A binder for this site has to grip a surface made mostly of loops, where exposed backbone, small nonpolar side chains and charged groups sit close together. The target was a TIL domain-containing protein from Rotaria sordida, possibly just one domain of it. Structures and outcomes alike came from computational prediction, and nobody measured binding.

Target sequence: MCRFGCFCQDGYVRQSNDTSSPCVKREDCNKTDVPQCGDNEEYQQCGSACPPTCNDFSYPLPKEPQACIAICKPGCFCKKGYFRTNNNQCVQQEKCCTGDNEQYTDCGPACVETCNYVPQVCTEQCVRGCFCQSTDCVRKDNSTGSPCIKREQCSQ

Starting minibinder: NNNNGGEMSPEEREMLRILNRIQQILQQILHKLEKSEEARGSKAGQRAMMIVRMLIEIVIMMAMML

Backbone model:
Amino acid sequence: MCRFGCFCQDGYVRQSNDTSSPCVKREDCNKTDVPQCGDNEEYQQCGSACPPTCNDFSYPLPKEPQACIAICKPGCFCKKGYFRTNNNQCVQQEKCCTGDNEQYTDCGPACVETCNYVPQVCTEQCVRGCFCQSTDCVRKDNSTGSPCIKREQCSQ
Amino acid sequence: NNNNGGEMSPEEREMLRILNRIQQILQQILHKLEKSEEARGSKAGQRAMMIVRMLIEIVIMMAMML
Repeated sequence: MCRFGCFCQDGYVRQSNDTSSPCVKREDCNKTDVPQCGDNEEYQQCGSACPPTCNDFSYPLPKEPQACIAICKPGCFCKKGYFRTNNNQCVQQEKCCTGDNEQYTDCGPACVETCNYVPQVCTEQCVRGCFCQSTDCVRKDNSTGSPCIKREQCSQ
Repeated sequence: NNNNGGEMSPEEREMLRILNRIQQILQQILHKLEKSEEARGSKAGQRAMMIVRMLIEIVIMMAMML
């Protein structure tokens, strides 16, 4: 029974954030109406239409700003500091870089060497993302997802 | 044609590669210093950040002269 403006009576709460949802006892709340989210996720009634993903760190960097629809979506979202993978898991940024010879860094150069190009001076500030693991590796080319290969392999 | 300046010599390309690597190392050092509460709050840390910023500018100028 609702109390004062359709609130639940003492000892009861709404089953979900929807004000039309039924009143249930507190101990029953997490069992019935709130979706069970996976590891490193949390339920948000109004999550971003454009949540952060591991693709935010993928080569090439930096990413161009994308317009995001100013609406929100209910659902399971990665917790703060976590990023959604293509396998739909929420991981920390260090785990987003899955290519061979790749690693995450908080501060890499915006202009990177490829097999056929040594960048001129790059004035871009520190860029977060996936970079080649060692100075012996370069990106094969400037295409999306270009692998990190050893410089001696560039003639292949 | 030598100095009309489209293409770098192999030696200039290698020097640019070295300077870019030095710049990246200095940027990573500066980034770590700027994130450290201890370094931000000390005179030694503030001096270190100033020195690293000056070194980055020097490396950028050297690369531009290539």

The binder had 66 residues, so every residue below numbered above 100 belongs to the target.

Round 1 tried N1G+I60Q. The binder's terminal Asn1 had no steady target contact, while Ile60 in helix 3 rested against the target's Val121. With these changes, the binder was predicted to grip about as well as the starting design, which stayed. Gly1 found no partner, Gln60 still met Val121, and Ala63 joined it there. Glutamine's methylenes probably stood in for isoleucine.

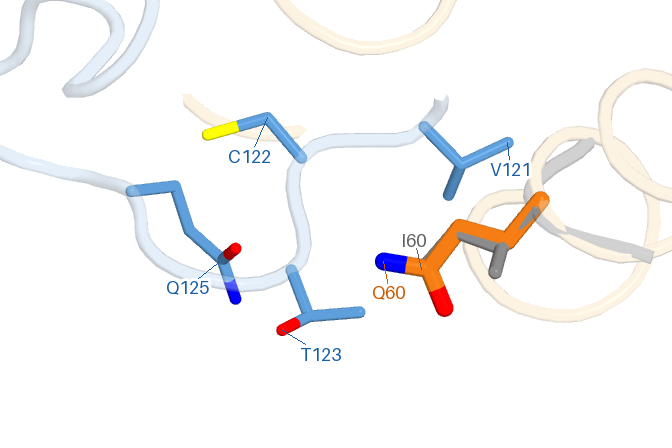
I60Q is shown with the old side chain gray, the new one orange, and target Val121, Cys122, Thr123 and Gln125 blue. In every panel, a dashed line is a polar contact in that particular model; the text follows the consensus of the predictions, so the two can differ.

Round 2 made E57R in helix 3, where Glu57 had no lasting contact. Once it was made, the binder was expected to grip more tightly, and this became the best design so far. Arg57 only grazed the target's Glu124, but Gln27 and Ile56 now lay against that residue. Gln27 also hydrogen-bonded to its backbone, while Gln23 lost a bond to the Cys122 backbone. Removing a negative charge near Glu124 may have eased repulsion.

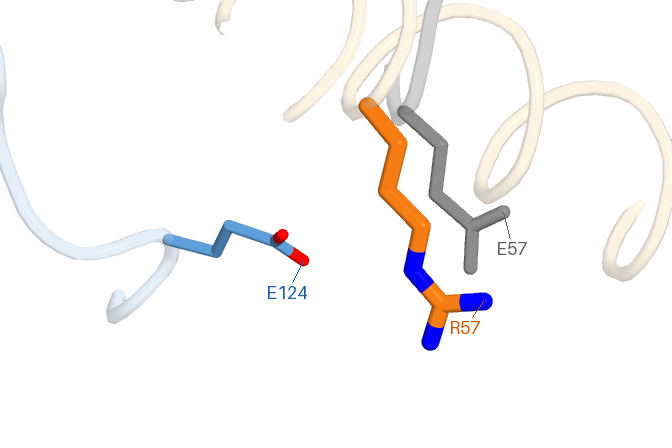
E57R is shown beside target Glu124.

Round 3 tested A63H in helix 3, where the alanine's backbone hydrogen-bonded to the target's Gln120. Predicted binding afterward was about the same, so alanine stayed. His63 merely brushed Gln120 and Val121. Elsewhere Arg13 and Gln24 gained contacts and Leu16 left Pro119, so gains and losses may have cancelled.

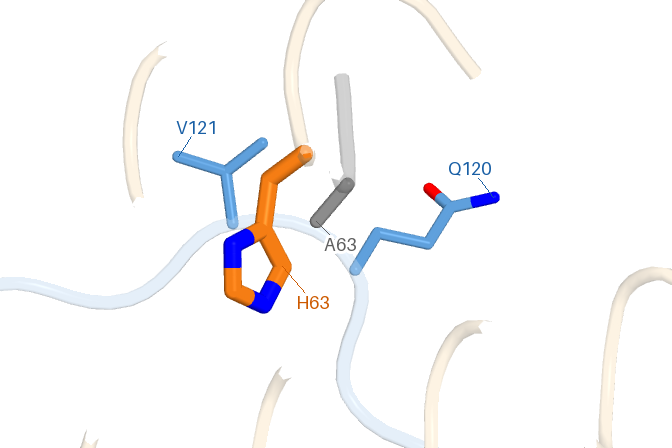
A63H is shown with target Gln120 and Val121.

Round 4 combined R17Q+R21Q in helix 1. Arg17 had formed a salt bridge with the target's Glu113 and touched Val118 and the like-charged Arg151, while Arg21 leaned on Thr135. With both changes, the modelled binder gripped far worse than the best design so far. It had no reliable placement, leaving no new contacts to read. Losing the salt bridge was a plausible cause, though Arg21 may have mattered too.

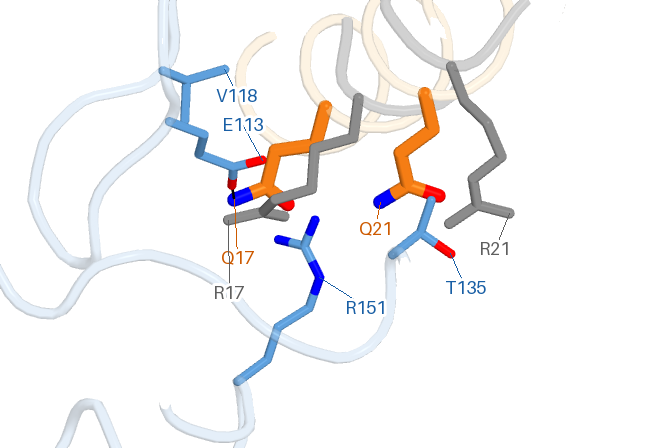
R17Q+R21Q is shown with target Glu113, Val118, Thr135 and Arg151.

Round 5 tried N20D+M64I. Asn20 in helix 1 had hydrogen-bonded to the target's Pro119 backbone, and Met64 in helix 3 had covered Val121. Once these were made, the computed grip was far looser, and the pair was dropped. The docking became uncertain. Aspartate cannot normally donate a hydrogen bond to a backbone carbonyl, which could explain the loss, but branched isoleucine might also have fitted poorly.

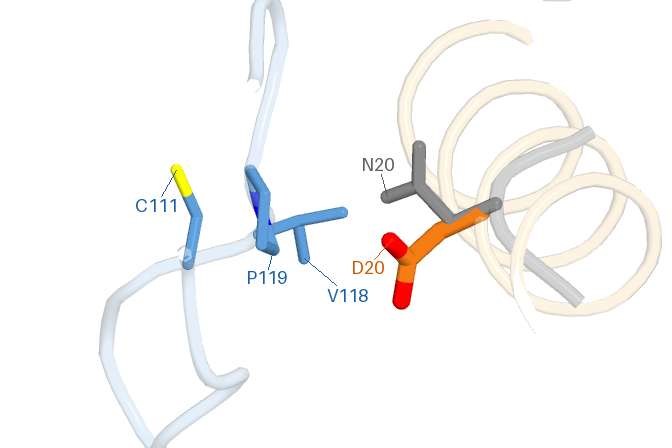
N20D is shown with target Cys111, Val118 and Pro119.

Round 6 made S36D at a binder loop serine with no steady partner. Binding after this change was predicted to be about the same, and it was not kept. The aspartate also made no lasting contact, so its charge was presumably too distant to matter.

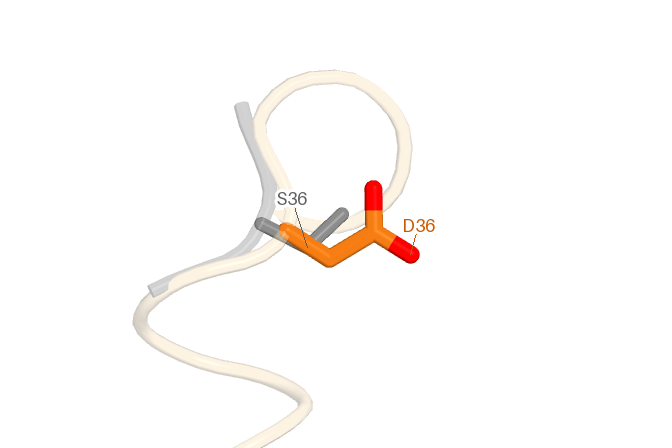
S36D is shown with no target residue near enough to draw.

Round 7 tested R17K, replacing the arginine that bridged to Glu113 and touched Val118 and Arg151. With lysine, the binder was predicted to grip worse, so arginine stayed. Lys17 still touched Glu113 and Val118 and remained near Arg151's positive charge, but lost the salt bridge and the packing against Arg151. Charge alone seemed insufficient, perhaps because arginine's broad guanidinium group reached the carboxylate better.

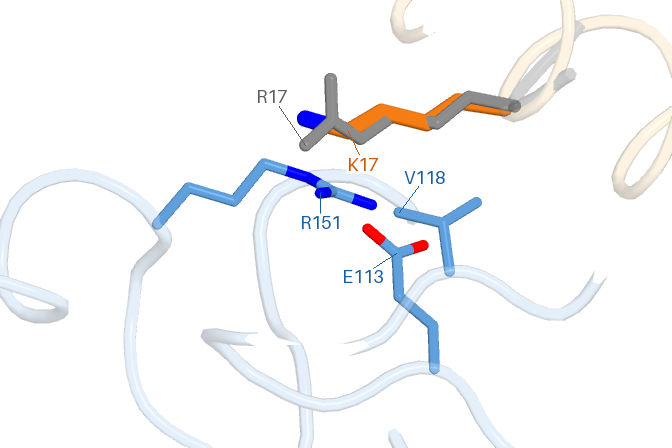
R17K is shown with target Glu113, Val118 and Arg151.

Round 8 paired L16A+R57M. Leu16 in helix 1 had nestled against the target's Val118, Pro119 and Gln120, and Arg57 had skimmed Glu124. Once both were made, the binder was expected to grip about as tightly as the best design so far, which stood. Ala16 hardly reached Val118 and Pro119, and Met57 had no steady contact. Gln27 and Ile56 left Glu124, but Gln27 met Gln125 and Gln23 regained its bond to Cys122. This suggested that removing Glu57 had mattered more than adding arginine.

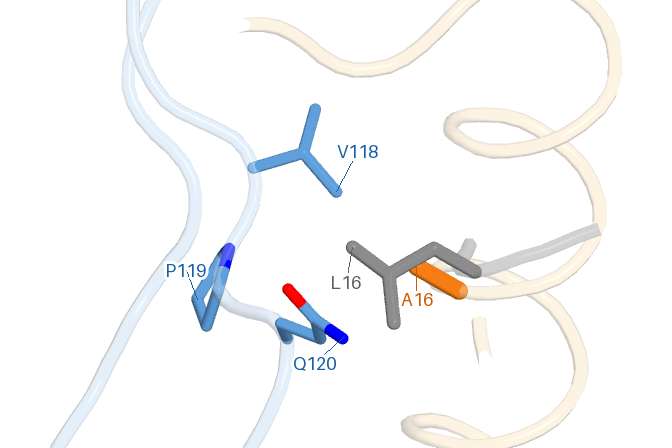
L16A is shown with target Val118, Pro119 and Gln120.

Round 9 tried H31N+R57Y. His31 in helix 1 had sat against the target's Asp106, Cys107 and Cys126, with Arg57 at the edge of Glu124. Modelled binding afterward was far weaker, and neither change was kept. No dependable binding position emerged. Asparagine may have been too small to replace the histidine ring, or the bulky tyrosine may have interfered.

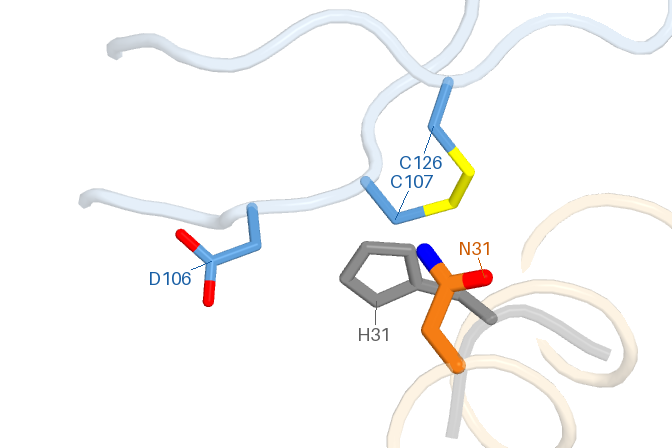
H31N is shown with target Asp106, Cys107 and Cys126.

Round 10 made L16Q at the leucine lying on Val118, Pro119 and Gln120. With it, the binder was predicted to grip about the same, so leucine stayed. Gln16 kept those neighbors and hydrogen-bonded to the Pro119 and Gln120 backbones. Arg13 reached Val118, while Ala63 lost its bond to Gln120. The new bonds perhaps only repaid the cost of stripping water from an amide.

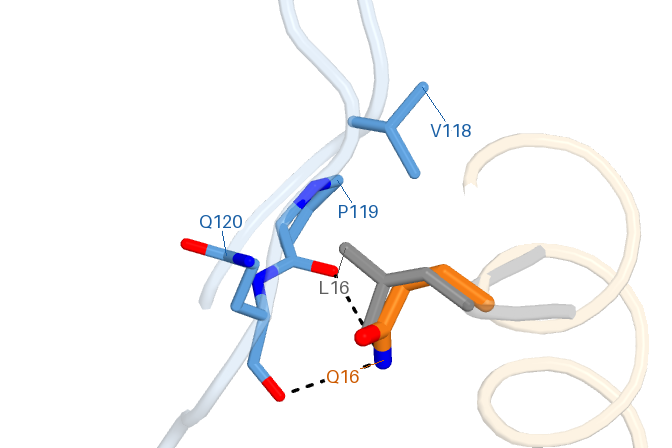
L16Q is shown with target Val118, Pro119 and Gln120.

Round 11 combined L16I+Q27I in helix 1. Leu16 had touched Val118 through Gln120, and Gln27 had rested on Glu124 and bonded to its backbone. Once these were made, the expected grip was looser than that of the best design so far. Ile16 missed Pro119, and Ile27 touched Glu124 without a hydrogen bond. His31 left Asp106, although Gln24 gained a bond to the Cys107 backbone. Since position 16 had tolerated other changes, Q27I was the likelier cause, but it was not isolated.

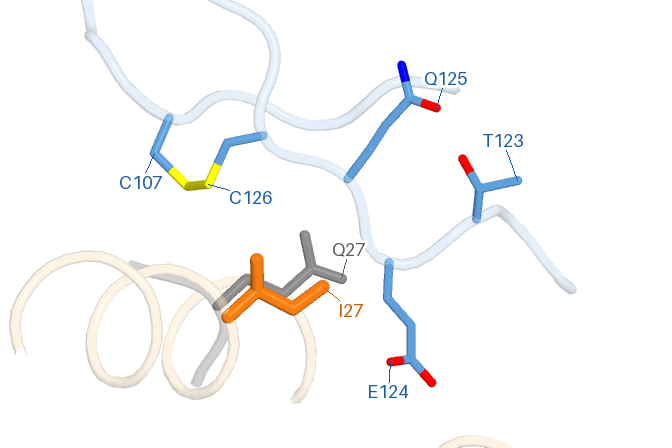
Q27I is shown with target Cys107, Thr123, Glu124, Gln125 and Cys126.

Round 12 tested H31E+I56M. His31 had contacted Asp106, Cys107 and Cys126, while Ile56 in helix 3 lay against Glu124. Computed binding afterward was far weaker, and the pair was discarded. The binder could not be placed with confidence. Glutamate beside the target's Asp106 would plausibly be repelled, though the methionine's share remained unknown.

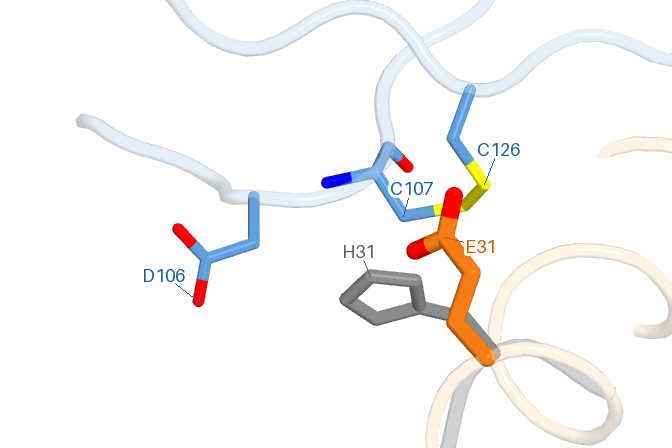
H31E is shown with target Asp106, Cys107 and Cys126, the variant laid onto the earlier design's pose.

Round 13 tried N20Q+Q28S in helix 1. Asn20 had bonded to the Pro119 backbone, and Gln28 had both touched Cys107 and bonded to its backbone. With these changes, the modelled binder gripped far worse, so both original residues stayed. Gln20 kept its bond, but Ser28 scarcely reached Cys107. Serine was probably too short, although the longer Gln20 might also have strained the fit.

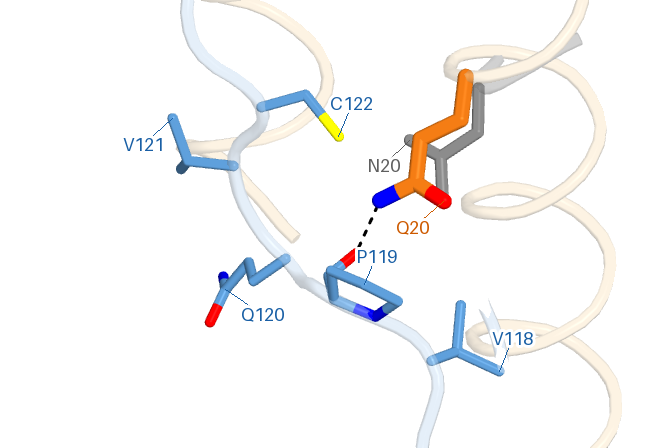
N20Q is shown with target Val118 through Cys122.

Round 14 paired G5N+Q24L. Gly5 in the binder's N-terminal loop had no steady contact, and Gln24 in helix 1 lay on the target's Pro109. Once both were made, the binder was predicted to grip more tightly and became the best design so far. Asn5 met Tyr117 and Val118 and bonded to the Val118 backbone, while Leu24 covered Gly108 as well as Pro109. Leucine likely suited that nonpolar patch, but either change could have supplied the gain.

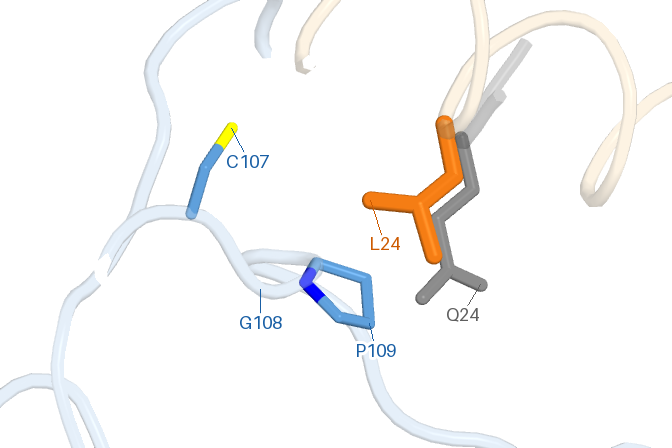
Q24L is shown with target Cys107, Gly108 and Pro109.

Round 15 made Q23E+L66F. Gln23 in helix 1 had lightly touched the target's Cys122, Thr123 and Glu124, and terminal Leu66 had grazed Gln120. Predicted binding afterward was weaker, and the pair was dropped. Glu23 only brushed Cys122, and Phe66 still just grazed Gln120. Gln27, Ile56 and Arg57 lost their packing against Glu124, though Gln27 bonded to the Cys126 backbone and Arg13 met Val118. A new negative charge near Glu124 may have pushed that residue away.

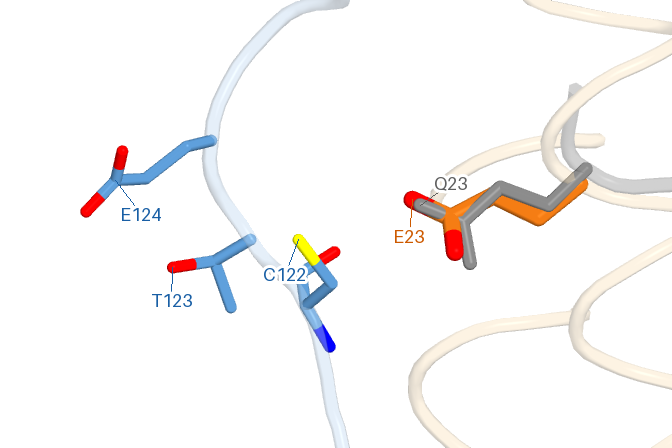
Q23E is shown with target Cys122, Thr123 and Glu124.

Round 16 tested M8F in the N-terminal loop, where Met8 had only skimmed the target's Gln120. With phenylalanine, the binder was predicted to grip better, and the change was kept. Phe8 settled against Gln120, perhaps because a flat, rigid ring offered a broader surface. The loop's contacts shifted too: Asn1's backbone bonded to Asn142, Asn2 met Tyr117 and Asn3 met Asn116. Meanwhile Asn5 left Tyr117, and Leu16 left Pro119.

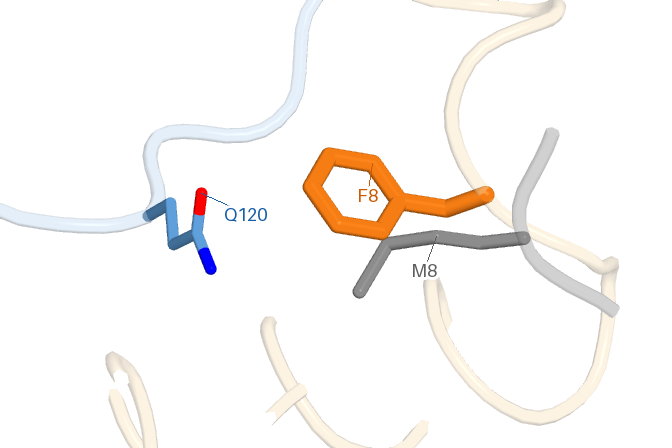
M8F is shown beside target Gln120.

The best design overall carried G5N+M8F+Q24L+E57R. It was predicted to bind far better than the start, with a confidently modelled interface in which Arg57 now formed a salt bridge with Glu124.

Final sequence: NNNNNGEFSPEEREMLRILNRIQLILQQILHKLEKSEEARGSKAGQRAMMIVRMLIRIVIMMAMML

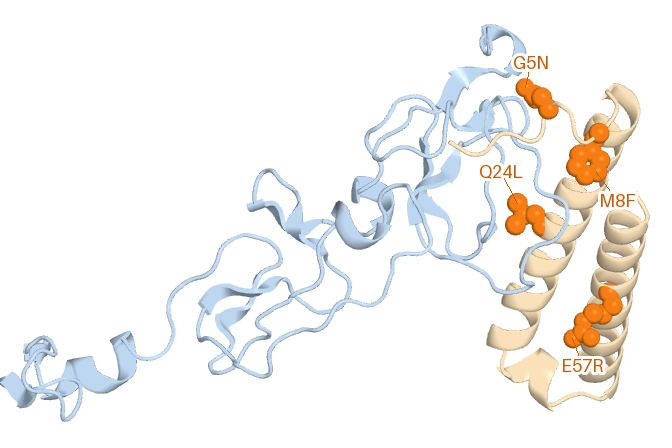
The final complex is shown with the target pale blue, the binder pale orange, and side chains differing from the start as orange spheres.

The predictions favored a binder whose first helix carried most of the interface. That meant arginine at 17 for the target's Glu113, amides at 20, 27 and 28 along the exposed loops, and histidine at 31 against Cys107 and Cys126, though most of this evidence came from paired changes. They also favored leucine at 24 over Gly108 and Pro109 together with asparagine at 5, an aromatic ring at 8 against Gln120, and arginine over glutamate at 57. Binder positions 16, 36, 60 and 63 tolerated some variation. What they argued against was acidic side chains at 20, 23, 31 or 57, lysine as a substitute for Arg17, and shortening or removing the side chains that hydrogen-bonded to the target's backbone.